The target is the biopolymer transporter ExbD from an Acidobacteriota bacterium, possibly a single domain of it: MRNRQQSQQSRTIVIQIVWTTNGQPPALKINQENVRWEDLETRLAEIYLKRAEKVAFVRGDADVDFQYVADVIDVAHHAGVERIGLLTEQPESGGE

The starting binder is a nanobody (VHH): QVQLVESGGGLVQAGGSLRLSCAASGRTSSINLMGWFRQAQGKEREFVATIIVKVGSAYYTNSVKGRFTISRDDATNTVYLQMNSLKPEDTAIYYCAAITRLDGVILQDPSSYYYWGQGTQVTVSS

Predicted starting complex, target first:
Amino acid sequence: MRNRQQSQQSRTIVIQIVWTTNGQPPALKINQENVRWEDLETRLAEIYLKRAEKVAFVRGDADVDFQYVADVIDVAHHAGVERIGLLTEQPESGGE
Amino acid sequence: QVQLVESGGGLVQAGGSLRLSCAASGRTSSINLMGWFRQAQGKEREFVATIIVKVGSAYYTNSVKGRFTISRDDATNTVYLQMNSLKPEDTAIYYCAAITRLDGVILQDPSSYYYWGQGTQVTVSS
């Protein structure tokens, strides 16, 4: 455990959900690489074929509808991601 | 601030069904995730299922997919775990757990869940 980070050659996968404009679906990035919604599952599956750890983080911009966050989590799960972290900057519940 | 109370555990034969309930009270409007973990004797607590409260999306550990269903009743702030086709290896104490803040959490990790119930025993006999 203590030297696990040194034995790992790849960085953590972060799927970013980037707000664009009201009424339009957000843009997506895997780390800093743009990806289309229809390509997300295939691209993640390709990435995770090469990785021992099946972990991804999902980060949504503050204005992104949370349903998009849930949709990305679904796609990641189907692509073989086993543990999914959230970095979403959502307001506290209650929406106040 | 949030209290969770599980019920519905018991003894059942293999192939049978049980429905667990987890009633939430207190500051329930702040709950963003509710889920179920289980701990068999001599083992660590493991993820079973979780539901995203805002949108109703559910996620399961692989060993229970197709057999267990997590659901939520907004009116009563109660989460259910319908467990079908039960196997002896499902025997465990089942815990309800909740998250109020989503940033930095991992859905499948018990360490991400701040609020916990006291647990309910499920025993599946062969």

Residues are numbered sequentially along each chain, without an antibody numbering scheme. All structures and binding effects described here come from computation, and none has been measured.

The site combines a helical face of the target, running from F66 to H78, with the strand from R83 to L86 and the loop that follows. In the starting model, the binder's CDR2 rests on the helical face. Its CDR3 lies along the strand, pairing backbone to backbone with the target's I84 and L86 and forming a salt bridge with R83.

## Candidate 1: positions 55, 103 and 108

The binder's mutations are V to L at position 55, D to V at position 103 and Q to R at position 108. V55 packs on the target's Q67, and D103 only grazes L86, L87 and T88. Q108 hydrogen-bonds to the backbone of the target's E82 and I84 and lies against R83.

Predicted affinity falls sharply relative to the starting design, and no reliable pose emerges. An arginine at 108 could disrupt those hydrogen bonds and repel the target's R83, but the three effects cannot be separated.

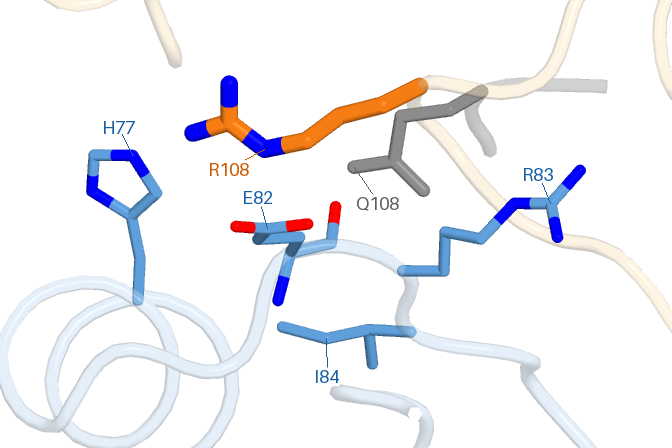
Q to R at position 108, near the target's H77, E82, R83 and I84, with the old side chain in gray, the new one in orange and target residues in blue. Only one of the repeated predictions is pictured each time, with dashes for its possible hydrogen bonds; the text goes by what most predictions agree on, which may be fewer bonds.

## Candidate 2: positions 59, 100 and 109

This candidate changes Y to L at position 59, T to E at position 100 and D to E at position 109. Y59 hydrogen-bonds to the backbone of the target's A70 and packs on I73 and D74. T100 has no lasting target contact, while D109 forms the salt bridge with R83.

The combination outperforms the starting design in silico and becomes the best design so far. L59 now rests on the target's H77, E100 stays free of the target, and E109 keeps the salt bridge. The binder's V105 stops packing on L86. Leucine may suit the helix better, or glutamate may reach R83 more comfortably, but no single mutation can take the credit.

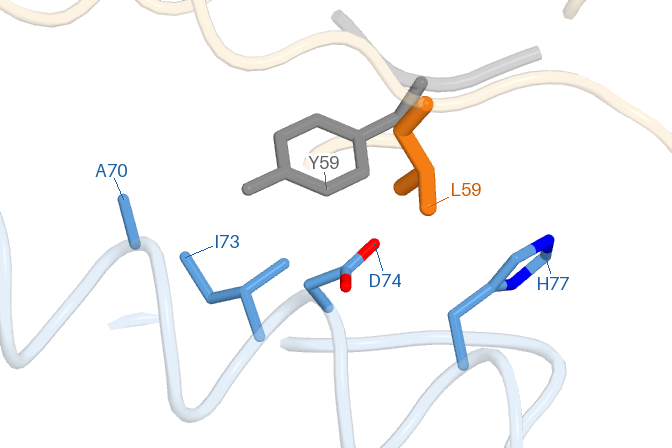
Y to L at position 59, with the target's A70, I73, D74 and H77.

## Candidate 3: position 105

The single mutation is V to I at position 105, where the binder's backbone hydrogen-bonds to that of the target's L86.

Predicted affinity is essentially unchanged, and valine stays. Isoleucine makes the same bond, so the extra carbon probably matters little at a position that works through its main chain.

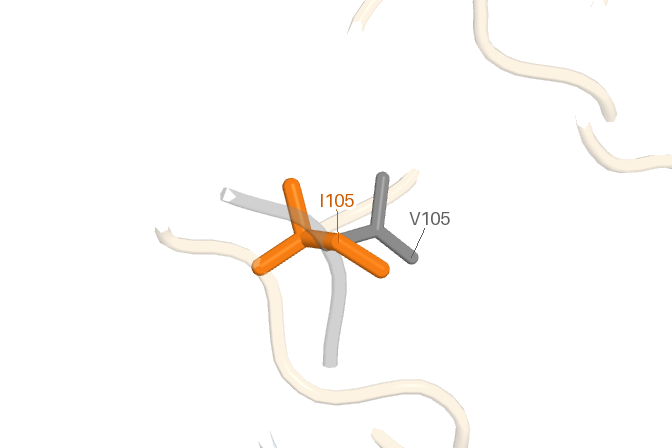
V to I at position 105, with no target residue near enough to be drawn.

## Candidate 4: position 106

Next comes I to F at position 106. The isoleucine packs on the target's F57 and G85.

The mutation is predicted to impair binding and is set aside. Phenylalanine keeps both partners and also reaches the target's V55, R83 and I84, so the contacts alone do not explain the loss. The ring may be too bulky to sit comfortably beside the paired strands.

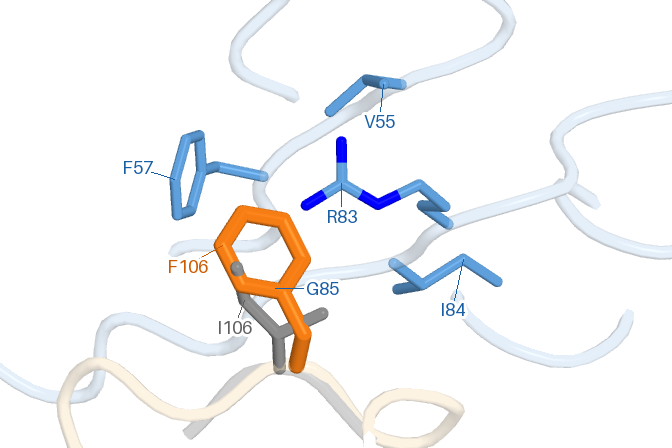
I to F at position 106, among the target's V55, F57, R83, I84 and G85.

## Candidate 5: position 57

In CDR2, the change is S to D at position 57. The serine just brushes the target's Q67 and A70.

This candidate underperforms the best design so far by a wide margin in silico. The aspartate packs on A70 but brings its negative charge close to the target's D71, and that repulsion is the likely cost.

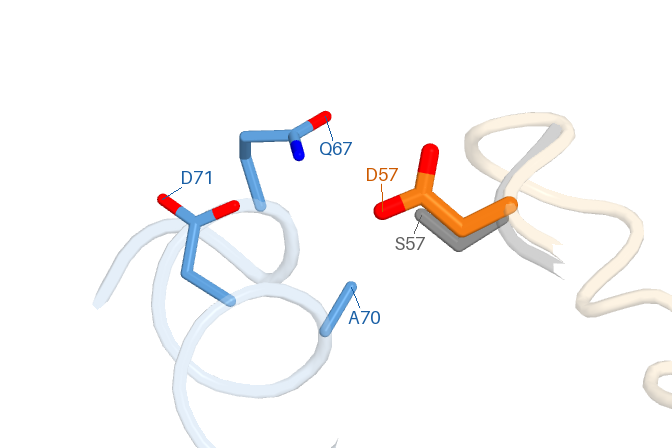
S to D at position 57, beside the target's Q67, A70 and D71.

## Candidate 6: positions 52, 105 and 108

Here I to L at position 52 accompanies V to I at position 105 and Q to N at position 108. I52 packs on the target's F66 and A70, V105 pairs with the backbone of L86, and Q108 bonds to the backbone of E82 and I84.

Predicted affinity drops steeply, leaving no dependable model of the complex. Since the mutation at 105 is neutral alone, suspicion falls on the altered branching at 52, the shorter amide at 108, or both.

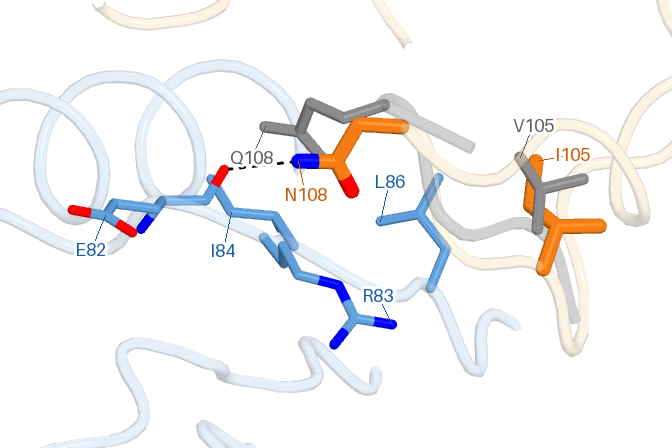
Q to N at position 108 and V to I at position 105, with the target's E82, R83, I84 and L86.

## Candidate 7: position 108

Q to N at position 108 now appears alone, replacing the glutamine that packs on the target's R83 and bonds to the backbone on either side of it.

It is predicted to impair binding severely, and the binder's placement becomes uncertain. Asparagine has the same amide on a chain one carbon shorter, so it probably cannot reach the same backbone groups. This mutation could account for candidate 6 by itself, leaving the effect of leucine at 52 unknown.

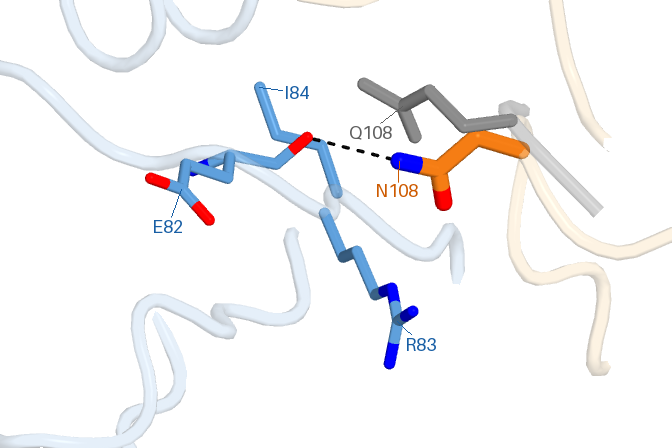
Q to N at position 108, next to the target's E82, R83 and I84.

## Candidate 8: position 59

The mutation is L to A at position 59, where the binder's leucine leans on the target's H77.

A large fall in predicted affinity follows, with no trustworthy pose. Both tyrosine and leucine support a modelled complex, which suggests that this position needs enough bulk to reach the helix.

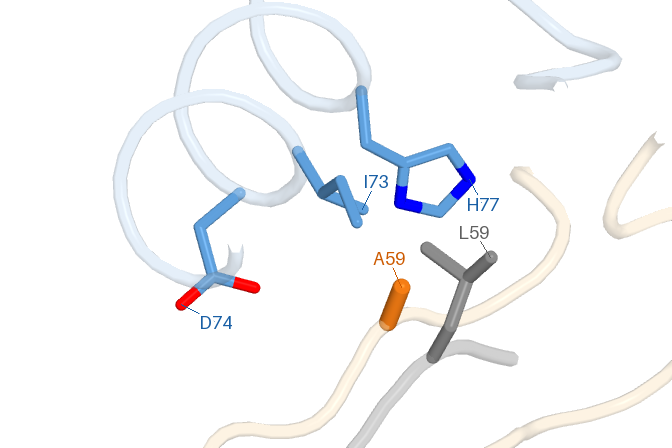
L to A at position 59, facing the target's I73, D74 and H77.

## Candidate 9: positions 59, 104 and 106

This candidate combines L to S at position 59, G to N at position 104 and I to A at position 106. L59 touches the target's H77, G104 pairs with the backbone of L86, and I106 packs on F57 and G85.

In silico it badly underperforms the best design so far and finds no convincing position on the target. Shrinking residue 59 may be enough, as in candidate 8. Lost packing at 106 or a less flexible backbone at 104 could add to the damage.

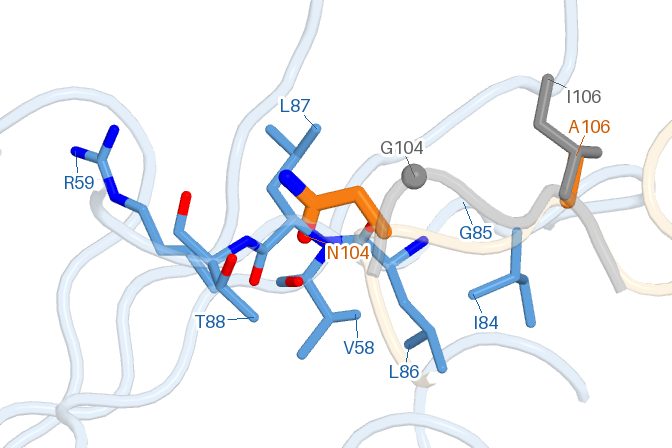
I to A at position 106 and G to N at position 104, overlaid on the earlier design's pose near the target's V58, R59 and I84 through T88.

## Candidate 10: positions 57, 106 and 107

The mutations are S to G at position 57, I to V at position 106 and L to I at position 107. S57 lightly touches the target's Q67 and A70, and I106 packs on F57 and G85. L107 sits against I73, I84 and L86 and pairs with the backbone of I84.

Together they are predicted to impair binding greatly. G57 has no persistent target contact, V106 keeps G85 but loses F57, and I107 retains all of leucine's partners. Thinner packing, a looser CDR2 or the new branching at 107 may contribute, though these modest contact changes do not clearly explain so large a loss.

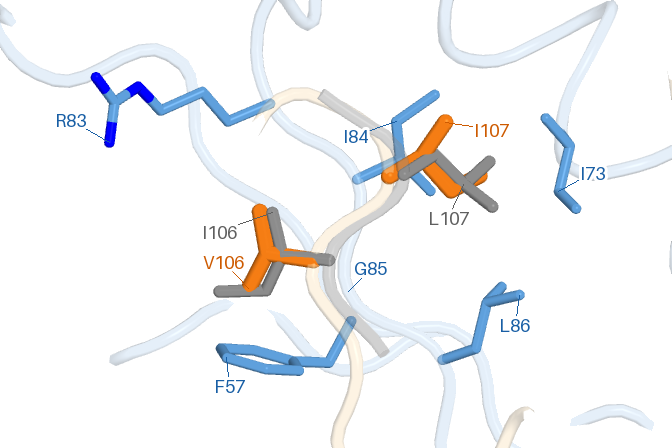
L to I at position 107 and I to V at position 106, with the target's F57, I73 and R83 through L86.

## Candidate 11: position 103

The change is D to G at position 103. In the best design so far, this aspartate packs on the target's T88 and hydrogen-bonds to both its side chain and its backbone.

Predicted affinity falls, so aspartate stays. Glycine makes only glancing contact with L86 and T88, suggesting that a side chain here helps hold the target's loop.

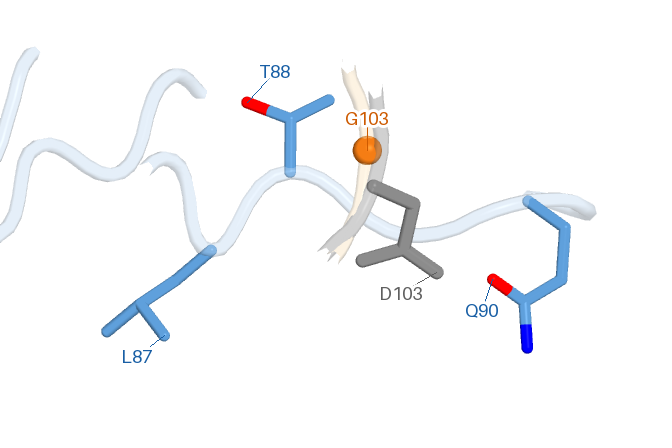
D to G at position 103, near the target's L87, T88 and Q90.

## Candidate 12: position 56

This candidate introduces G to D at position 56, a CDR2 residue with no sustained target contact.

The mutation is predicted to improve binding and joins the best design so far. The aspartate makes no sustained contact either, so the contacts leave the gain unexplained. An effect on the shape of CDR2 or on longer-range electrostatics is possible.

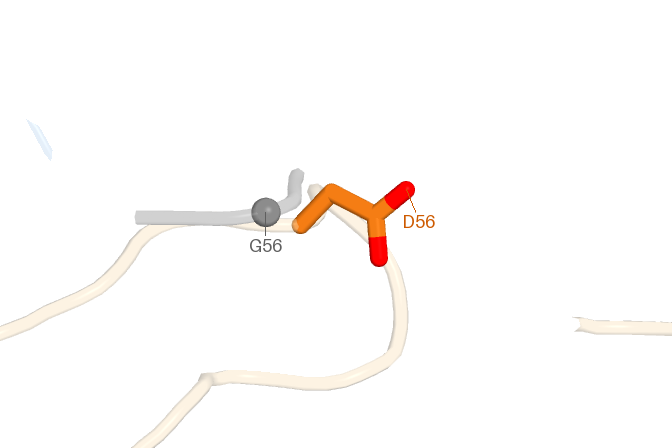
G to D at position 56, where no target residue lies close enough to be shown.

## Candidate 13: position 108

Here the mutation is Q to D at position 108. The glutamine still bonds to the backbone of the target's E82 and I84 and rests on R83.

Predicted affinity falls heavily, and no credible pose remains. Although a negative charge might seem to suit R83, aspartate is as short as asparagine and cannot donate hydrogen bonds to backbone carbonyls. The position seems to need glutamine's reach together with its amide.

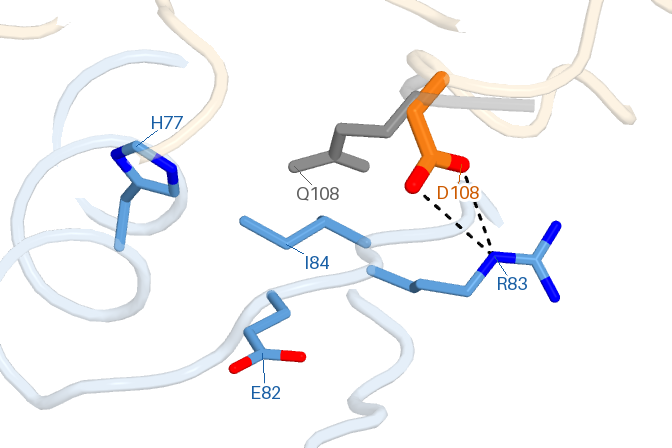
Q to D at position 108, with the target's H77, E82, R83 and I84.

## Candidate 14: position 103

The mutation is D to M at position 103. The aspartate now packs on and hydrogen-bonds with the target's T88 and E89, while sitting close to the negative charge of E89.

Predicted affinity rises, making this the best design so far. Methionine gives up the hydrogen bonds and packs along L87, T88 and E89, while the binder's N32 and L102 gain contact with the target's Q90. Unlike glycine, it probably relieves the charge repulsion while still covering the loop.

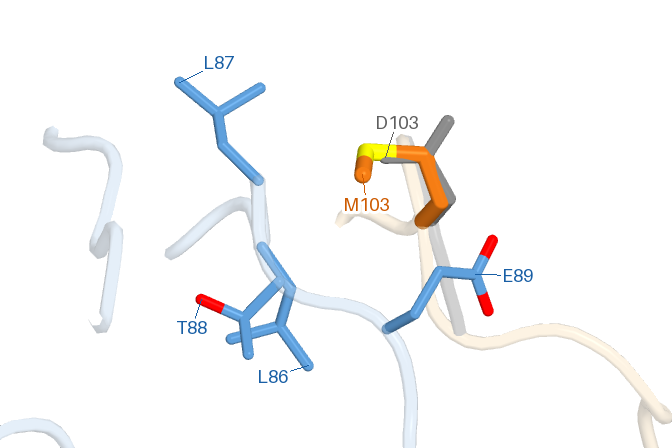
D to M at position 103, with the old binder overlaid on the new pose beside the target's L86, L87, T88 and E89.

## Candidate 15: positions 102, 103 and 109

This candidate brings together L to I at position 102, M to Y at position 103 and E to Q at position 109. L102 packs on the target's F66, L86 and Q90, M103 covers L87 through E89, and E109 forms the salt bridge with R83.

It strongly underperforms the best design so far in silico. The binder's I102 and N32 lose Q90, Y103 touches F66 and T88 but leaves L87 and E89, and Q109 scarcely meets R83. The binder's I106 and L107 pick up the target's F57 and L86, respectively. Losing the salt bridge and part of the loop contact probably outweighs those additions, though each mutation's share is unknown.

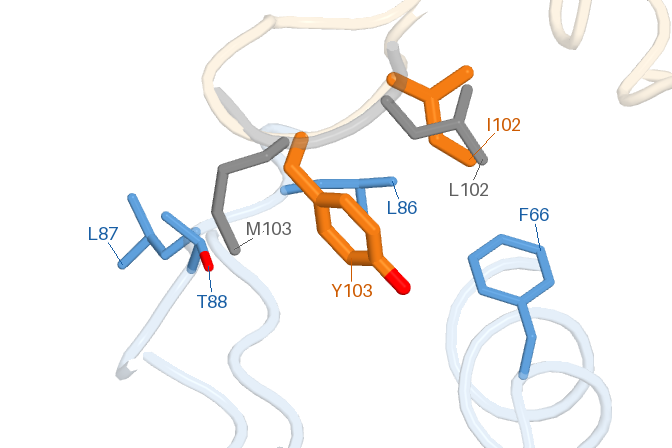
M to Y at position 103 and L to I at position 102, with the old binder overlaid on the new pose near the target's F66, L86, L87 and T88.

## Candidate 16: positions 103, 106 and 108

The mutations are M to E at position 103, I to S at position 106 and Q to I at position 108. M103 lies along the target's L87 through E89, I106 packs on R83 and G85, and Q108 bonds to the backbone of E82 and I84.

The set is predicted to impair binding drastically, and the pose cannot be trusted. Glutamate would return a negative charge to the vicinity of E89, serine would remove nonpolar packing, and isoleucine has no amide for hydrogen bonding. Any of these could contribute.

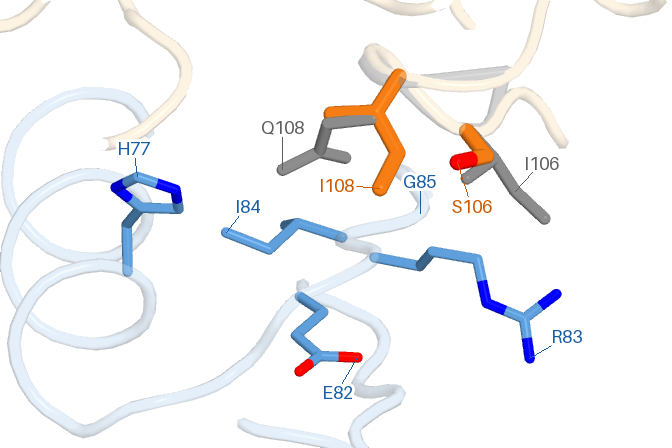
Q to I at position 108 and I to S at position 106, overlaid on the earlier design's pose by the target's H77 and E82 through G85.

## The resulting design

The best design overall is candidate 14: QVQLVESGGGLVQAGGSLRLSCAASGRTSSINLMGWFRQAQGKEREFVATIIVKVDSALYTNSVKGRFTISRDDATNTVYLQMNSLKPEDTAIYYCAAIERLMGVILQEPSSYYYWGQGTQVTVSS

It carries G to D at position 56, Y to L at position 59, T to E at position 100, D to M at position 103 and D to E at position 109. Its predicted affinity is far above that of the starting design, and its interface is modelled with confidence.

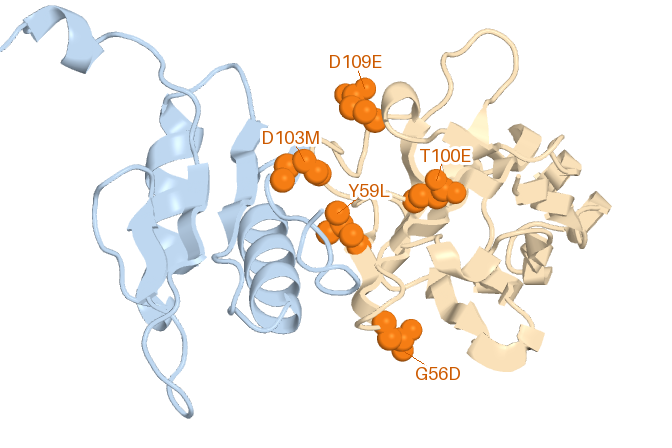
The whole final complex, with the target in pale blue, the binder in pale orange and the side chains that differ from the start as orange spheres.

## What this target wants

The predictions favor a CDR3 that pairs with the target's strand, using the backbones of G104 and V105 against L86 and that of L107 against I84. Valine and isoleucine serve equally at 105. The clearest side-chain preference is glutamine at 108, bonded to the backbone of E82 and I84: every candidate that replaces it loses a reliable pose. Beside it, isoleucine at 106 and leucine at 107 supply nonpolar packing, and an acid at 109 pairs with the target's R83, although its contribution is never isolated.

On the helical face, the models favor a sizable hydrophobic residue at 59, with leucine meeting the target's I73 and H77, while the binder's I52, V55 and L102 gather around F66. At the target's L87 to E89 loop, they prefer a long, flexible, uncharged side chain at 103, namely methionine. Aspartate at 56 is favored for reasons the contacts do not reveal.

The predictions argue against shortening residue 108, trimming 59 to alanine, stripping 103 to glycine or enlarging 106 to phenylalanine. They also discourage negative charges close to the target's D71 and E89.